Nanobody designs against a cystatin domain-containing protein

The surface covered by the binder was a stretch of β-strands and adjoining loops, mixing hydrophobic and polar side chains, on a cystatin domain-containing protein from the IRL clade. The binder was a 118-residue nanobody. All structures and binding changes were computed from modelled interfaces, and none was measured.

Target sequence: MKFQSIVFLIVVMLASTDKNQAIPPEGGSSNNVSDPHVIDIANFAVTEFNKGNILLLKLKLVKVIKAESQVLVGGFVNNQLTISASQRFNYDIHKYEAVVLEKPSEQFRNLTSFKRVHD

Starting nanobody: QVQLVESGGGLVQAGGSLRLSCVVSGSVSSIIMMGWYRQAPGKQRELVAAILGNGITYYVDSVKGRFTISKDNAKKTVYLQMNSLKPEDTADYFCNLDYQSGRLRSVWGQGTQVTVSS

Numbering runs sequentially along each chain and follows no antibody scheme. Each candidate was made from, and compared with, the working design, meaning the best one up to that point.

Candidate 1. The mutation L52D replaced a CDR2 leucine that lay against the target's L101, F108, N110 and T112. Swapped into the working design, it severely impaired predicted binding and was dropped. The complex could not be modelled reliably, so the new contacts were unknown. A short, charged side chain was probably a poor substitute for leucine against the nonpolar L101 and F108.

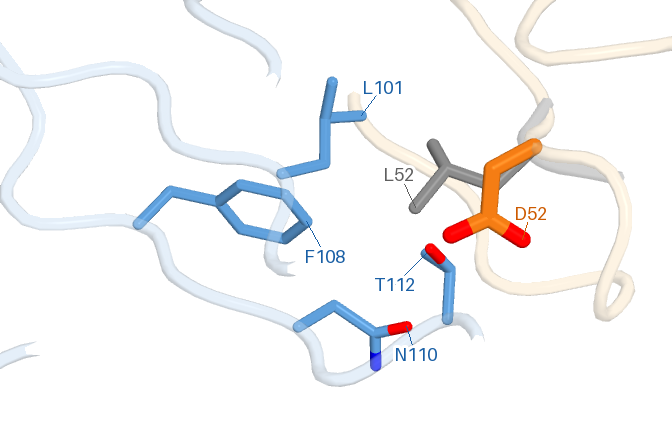
L52D laid onto the earlier pose, with the old side chain in gray, the new one in orange and the target's L101, F108, N110 and T112 in blue. Each close-up shows one of several predicted models, with close polar atoms joined by dashes; the discussion ignores those that don't recur across predictions.

Candidate 2. D98I changed a CDR3 aspartate that rested on the target's L72. When introduced into this binder, it weakened predicted binding and was not kept. No dependable pose emerged. Isoleucine might seem a natural partner for leucine, but hydrophobicity alone was apparently not enough here.

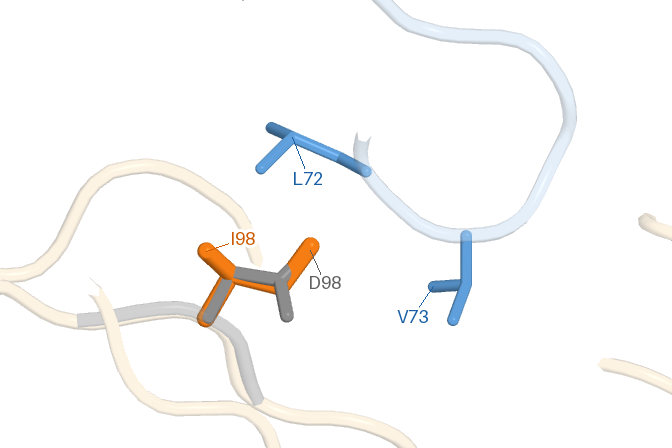
D98I laid onto the earlier pose, beside the target's L72 and V73.

Candidate 3. N54Y put a large aromatic ring in place of a CDR2 asparagine that hydrogen-bonded to the target's N110. The predicted outcome, compared with the working design, was a heavy loss, and the mutation was discarded. The binder's placement was uncertain. Tyrosine was probably unable to reproduce the short polar link made by asparagine.

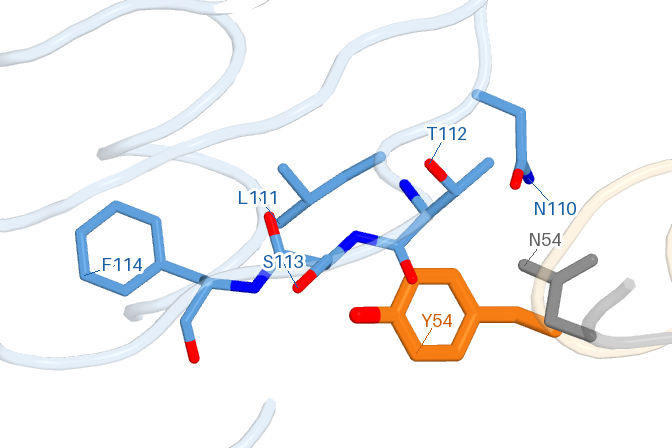
N54Y laid onto the earlier pose, with target residues N110 through F114.

Candidate 4. A50F and L52W enlarged CDR2 side chains together. The alanine had touched the target's F76, and the leucine its L101, F108, N110 and T112. Per the model, the pair greatly impaired recognition of the target, and neither was retained. No trustworthy pose was found. The added rings may have crowded the interface, although either mutation could have been responsible.

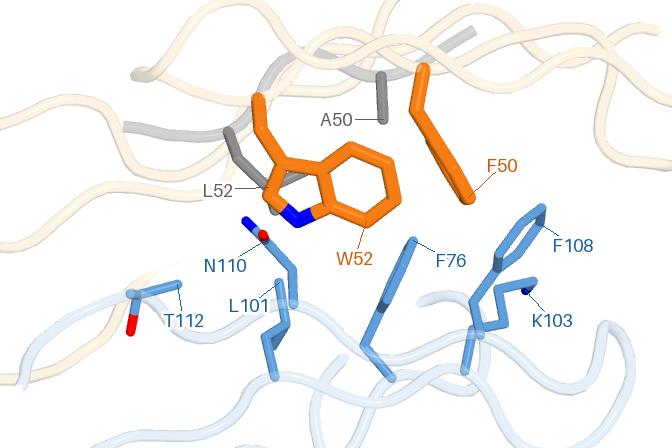
A50F and L52W near the target's F76, L101, K103, F108, N110 and T112.

Candidate 5. N54D exchanged the CDR2 amide that hydrogen-bonded to the target's N110 for a carboxylate of almost the same shape. Taken alone, this variant was predicted to bind far less tightly than the working design, and it was set aside. Its pose was unresolved. Because size hardly changed, the likely cause was the new charge or the loss of the amide's hydrogen-bond donor.

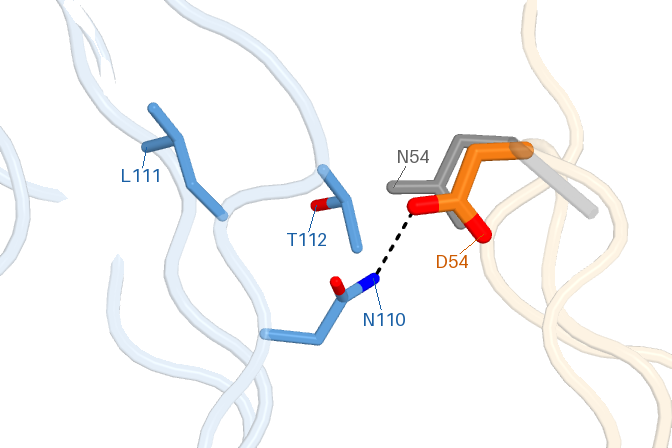
N54D with the target's N110, L111 and T112.

Candidate 6. N96W replaced a small CDR3 residue that touched the target's V73. Swapping it in impaired predicted binding, so the asparagine stayed. The model gave no reliable arrangement of the chains. The binder's Y37 and W108 already met V73, and there may have been little room for another large ring.

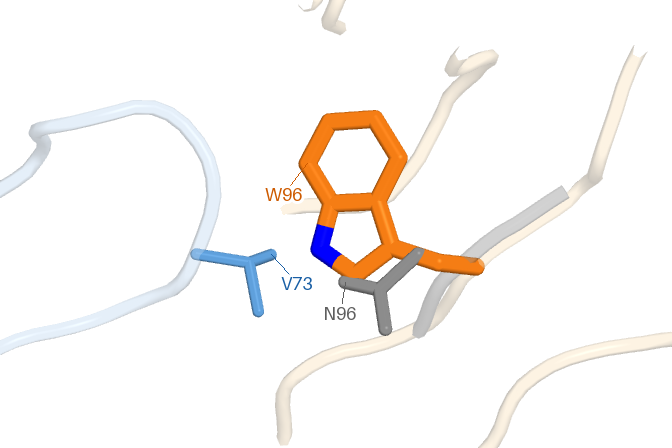
N96W laid onto the earlier pose, next to the target's V73.

Candidate 7. Y58R removed a CDR2 tyrosine that lay across the target's F76, K103, E106 and F108. Introduced into the binder, it sharply reduced predicted binding and was rejected. The new contacts could not be established. Arginine could in principle have paired with E106, but it probably sacrificed ring packing against the phenylalanines and brought positive charge close to K103.

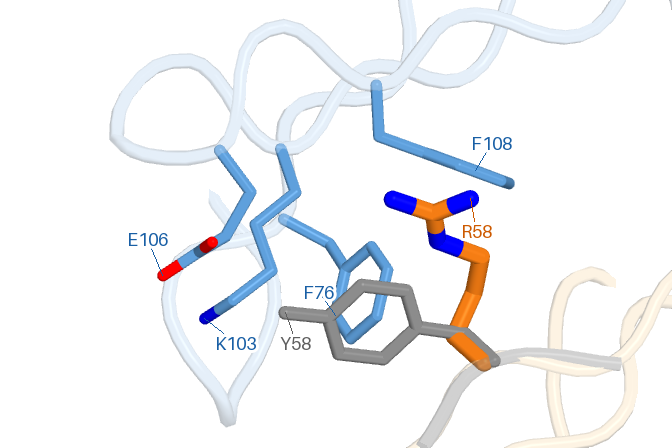
Y58R laid onto the earlier pose, among the target's F76, K103, E106 and F108.

Candidate 8. D98Q gave a longer, neutral side chain to the CDR3 position that rested on the target's L72. The predicted outcome against the working design was a gain, and the mutation was carried forward. Q98 kept the L72 contact, reached the target's V73 and hydrogen-bonded to its backbone. The pose shifted, and the binder's Q100 formed a hydrogen bond to the target's Q70. Glutamine probably suited the site by combining reach with an uncharged polar tip, which neither aspartate nor isoleucine offered.

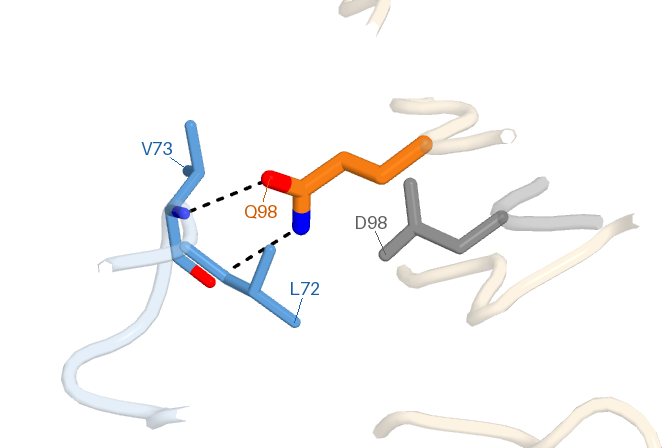
D98Q with the target's L72 and V73.

Candidate 9. N54Q lengthened the CDR2 asparagine, which now touched the target's T112 as well as hydrogen-bonding to N110. According to the model, it badly impaired recognition of the target, and it went no further. No credible pose was obtained. The amide was preserved, so the result suggested that its exact placement mattered.

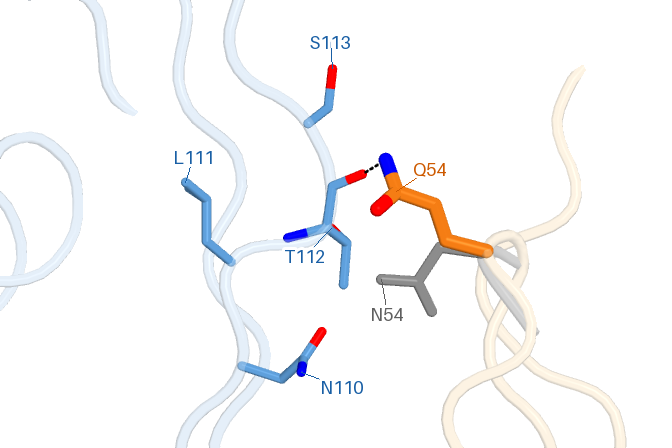
N54Q beside the target's N110, L111, T112 and S113.

Candidate 10. N54V put a small, branched, nonpolar side chain at the same position, where asparagine met the target's N110 and T112. On its own, the variant was expected to bind much less tightly than the working design, and it was abandoned. The model could not place it with confidence. Valine has no side-chain group for hydrogen bonding, so compactness without the amide seemed insufficient.

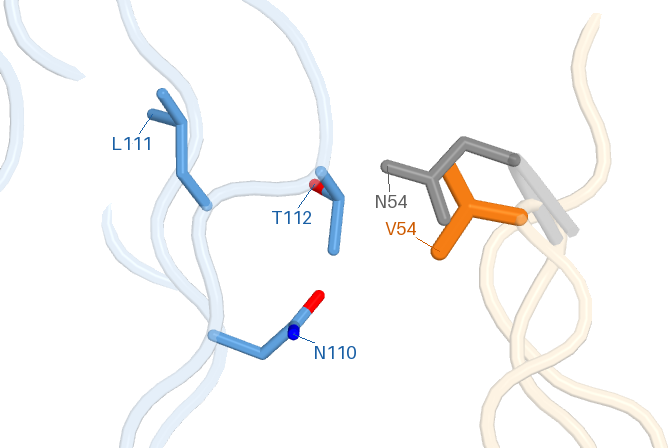
N54V beside the target's N110, L111 and T112.

Candidate 11. I56D introduced a charge at a CDR2 isoleucine that leaned on the target's N110. Swapped into the working design, it greatly boosted predicted binding and was adopted alongside D98Q. D56 stayed against N110 and added a hydrogen bond to it. The binder's L52 regained contact with the target's T112, while its A50 lost the target's F76 and its Y58 lost E106. A carboxylate can accept a hydrogen bond from an asparagine amide, and this better polar match probably outweighed the lost packing.

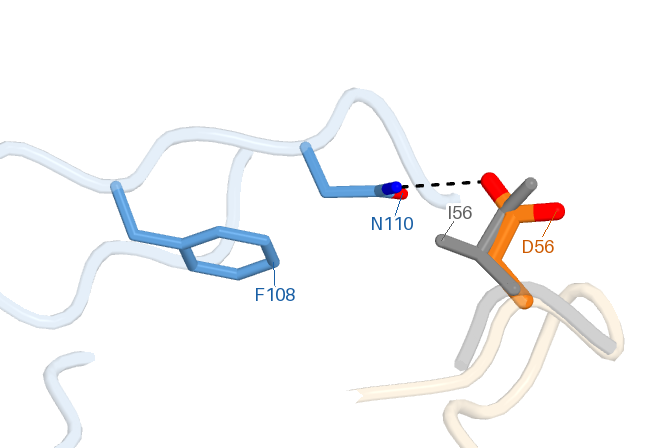
I56D with the target's F108 and N110.

Candidate 12. I32N and D56E were made together. The CDR1 isoleucine had touched the target's N78, and the CDR2 aspartate had contacted and hydrogen-bonded to its N110. When introduced into this binder, the pair strongly impaired predicted binding, and both were dropped. The pose was too uncertain to interpret. Glutamate may have overreached N110, or asparagine may have removed useful nonpolar surface from CDR1, but the effects could not be separated.

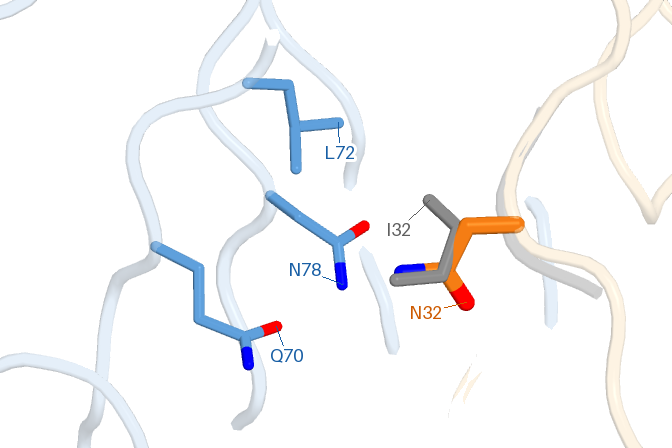
I32N laid onto the earlier pose, near the target's Q70, L72 and N78.

Candidate 13. I32Q altered the CDR1 contact with the target's N78, while Q98Y replaced the CDR3 glutamine that met its L72 and V73 and bonded to the V73 backbone. The predicted outcome for the pair was a large loss, and the working design stood. In a shifted pose, Q32 only grazed the target's Q80, V99 and T112. Y98 kept L72 and the backbone bond but no longer packed against V73. The binder's Y58 gained hydrogen bonds to the target's K103 and E106, and its L104 reached N78. However, packing was lost between the binder's Y37, L52 and D56 and the target's G74, F108 and N110, respectively. The new bonds apparently did not repay the looser fit, though neither mutation could be blamed individually.

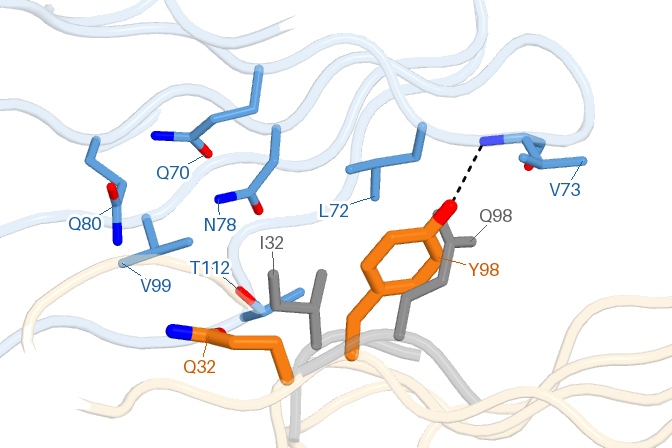
I32Q and Q98Y with the target's Q70, L72, V73, N78, Q80, V99 and T112.

Candidate 14. G53S changed a CDR2 glycine with no consistent target contact, and L104P changed a CDR3 leucine that touched the target's L72. Per the model, the pair enhanced recognition of the target, and both joined the working design. S53 just brushed the target's T112, while P104 sat against Q70 and L72. As the pose shifted, the binder's M33 gained the target's L101 and its L47 gained K103, while its I32 left N78. Both mutations restrict backbone freedom and may have steadied their loops, but neither was tested alone.

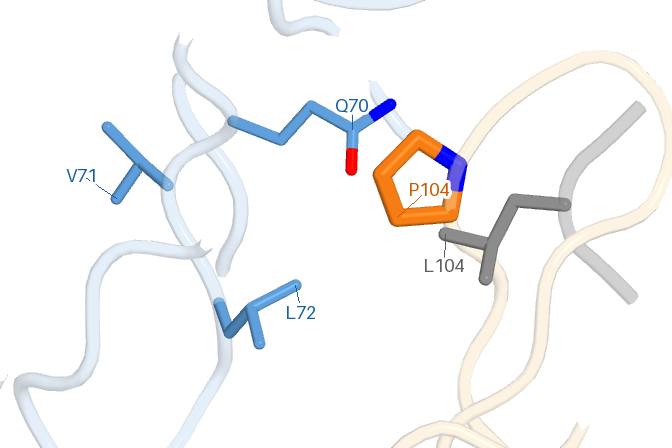
L104P with the target's Q70, V71 and L72.

Candidate 15. N54H was combined with P104S. The CDR2 asparagine by now hydrogen-bonded to the target's N110 and L111 backbone and touched T112, while the CDR3 proline lay on its Q70 and L72. This variant was predicted to bind far less tightly than the working design and was not kept. H54 preserved the N110 bond and T112 contact but not the bond to L111, and S104 retained only Q70. The binder's M33 also lost the target's L101, and its Q98 lost the V73 backbone bond. The missing backbone bonds and nonpolar contacts plausibly explained the decline, with each mutation's share unknown.

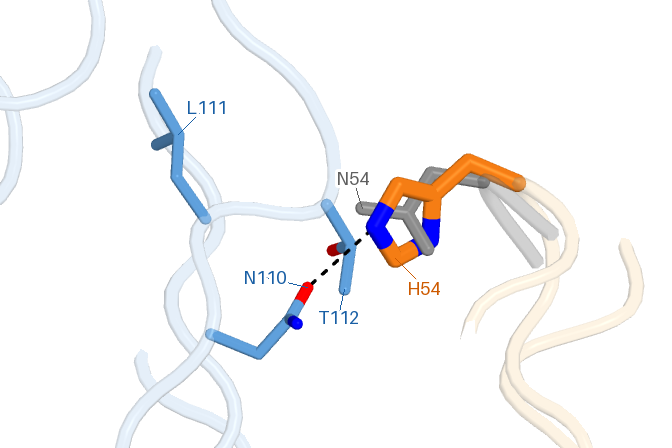
N54H with the target's N110, L111 and T112.

Candidate 16. R103G removed a CDR3 side chain that only skimmed the target's G27. Swapped in, it left predicted binding about the same, so the working design kept its arginine. G103 made only faint contact with the target's E26 and Q70, and the binder's L47 lost the target's K103. The arginine probably contributed little at the edge of the interface.

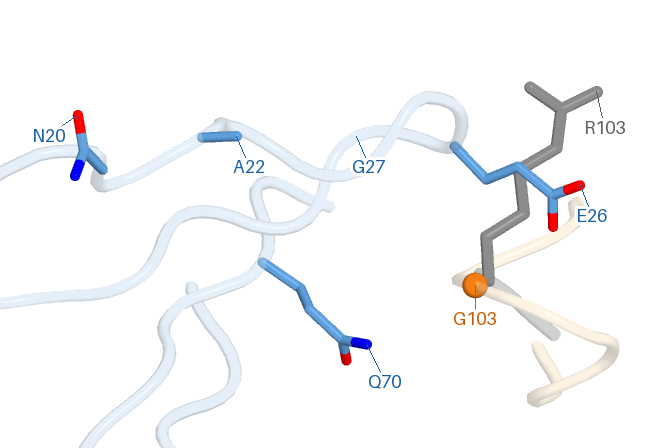
R103G near the target's N20, A22, E26, G27 and Q70.

The best design overall was candidate 14, carrying G53S, I56D, D98Q and L104P. It was predicted to bind far better than the starting nanobody, with a confidently modelled interface.

Final nanobody: QVQLVESGGGLVQAGGSLRLSCVVSGSVSSIIMMGWYRQAPGKQRELVAAILSNGDTYYVDSVKGRFTISKDNAKKTVYLQMNSLKPEDTADYFCNLQYQSGRPRSVWGQGTQVTVSS

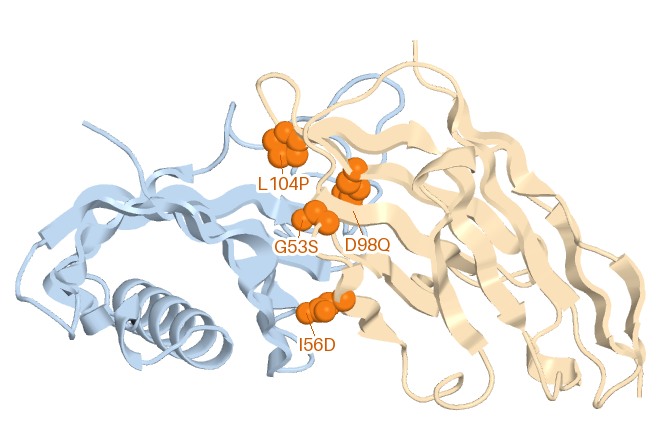
The whole final complex, with the target in pale blue, the binder in pale orange and the side chains that differ from the start as orange spheres.

The predictions favored short, well-placed polar side chains around the target's N110: asparagine at binder position 54, which also bonded to the L111 backbone, and aspartate at 56. Next to them, the target's F76, L101 and F108 were covered by nonpolar and aromatic residues, notably the binder's L52 and Y58, supported by M33 and L47. Around the target's L72 and V73, the favored arrangement was a neutral glutamine at 98 that bonded to the backbone, with Q100 reaching the target's Q70. The binder's Y37 and W108 also met V73 but were never varied. S53 and P104 were favored as a pair, while binder position 103 tolerated losing its side chain.

The predictions argued most consistently against replacing the binder's N54, even with a close relative. They also disfavored aspartate at 52, arginine at 58, tryptophan at 96, isoleucine at 98, and large rings at 50 and 52 together. Overall, they favored keeping the existing hydrophobic packing and adding hydrogen bonds beside it, without adding much bulk.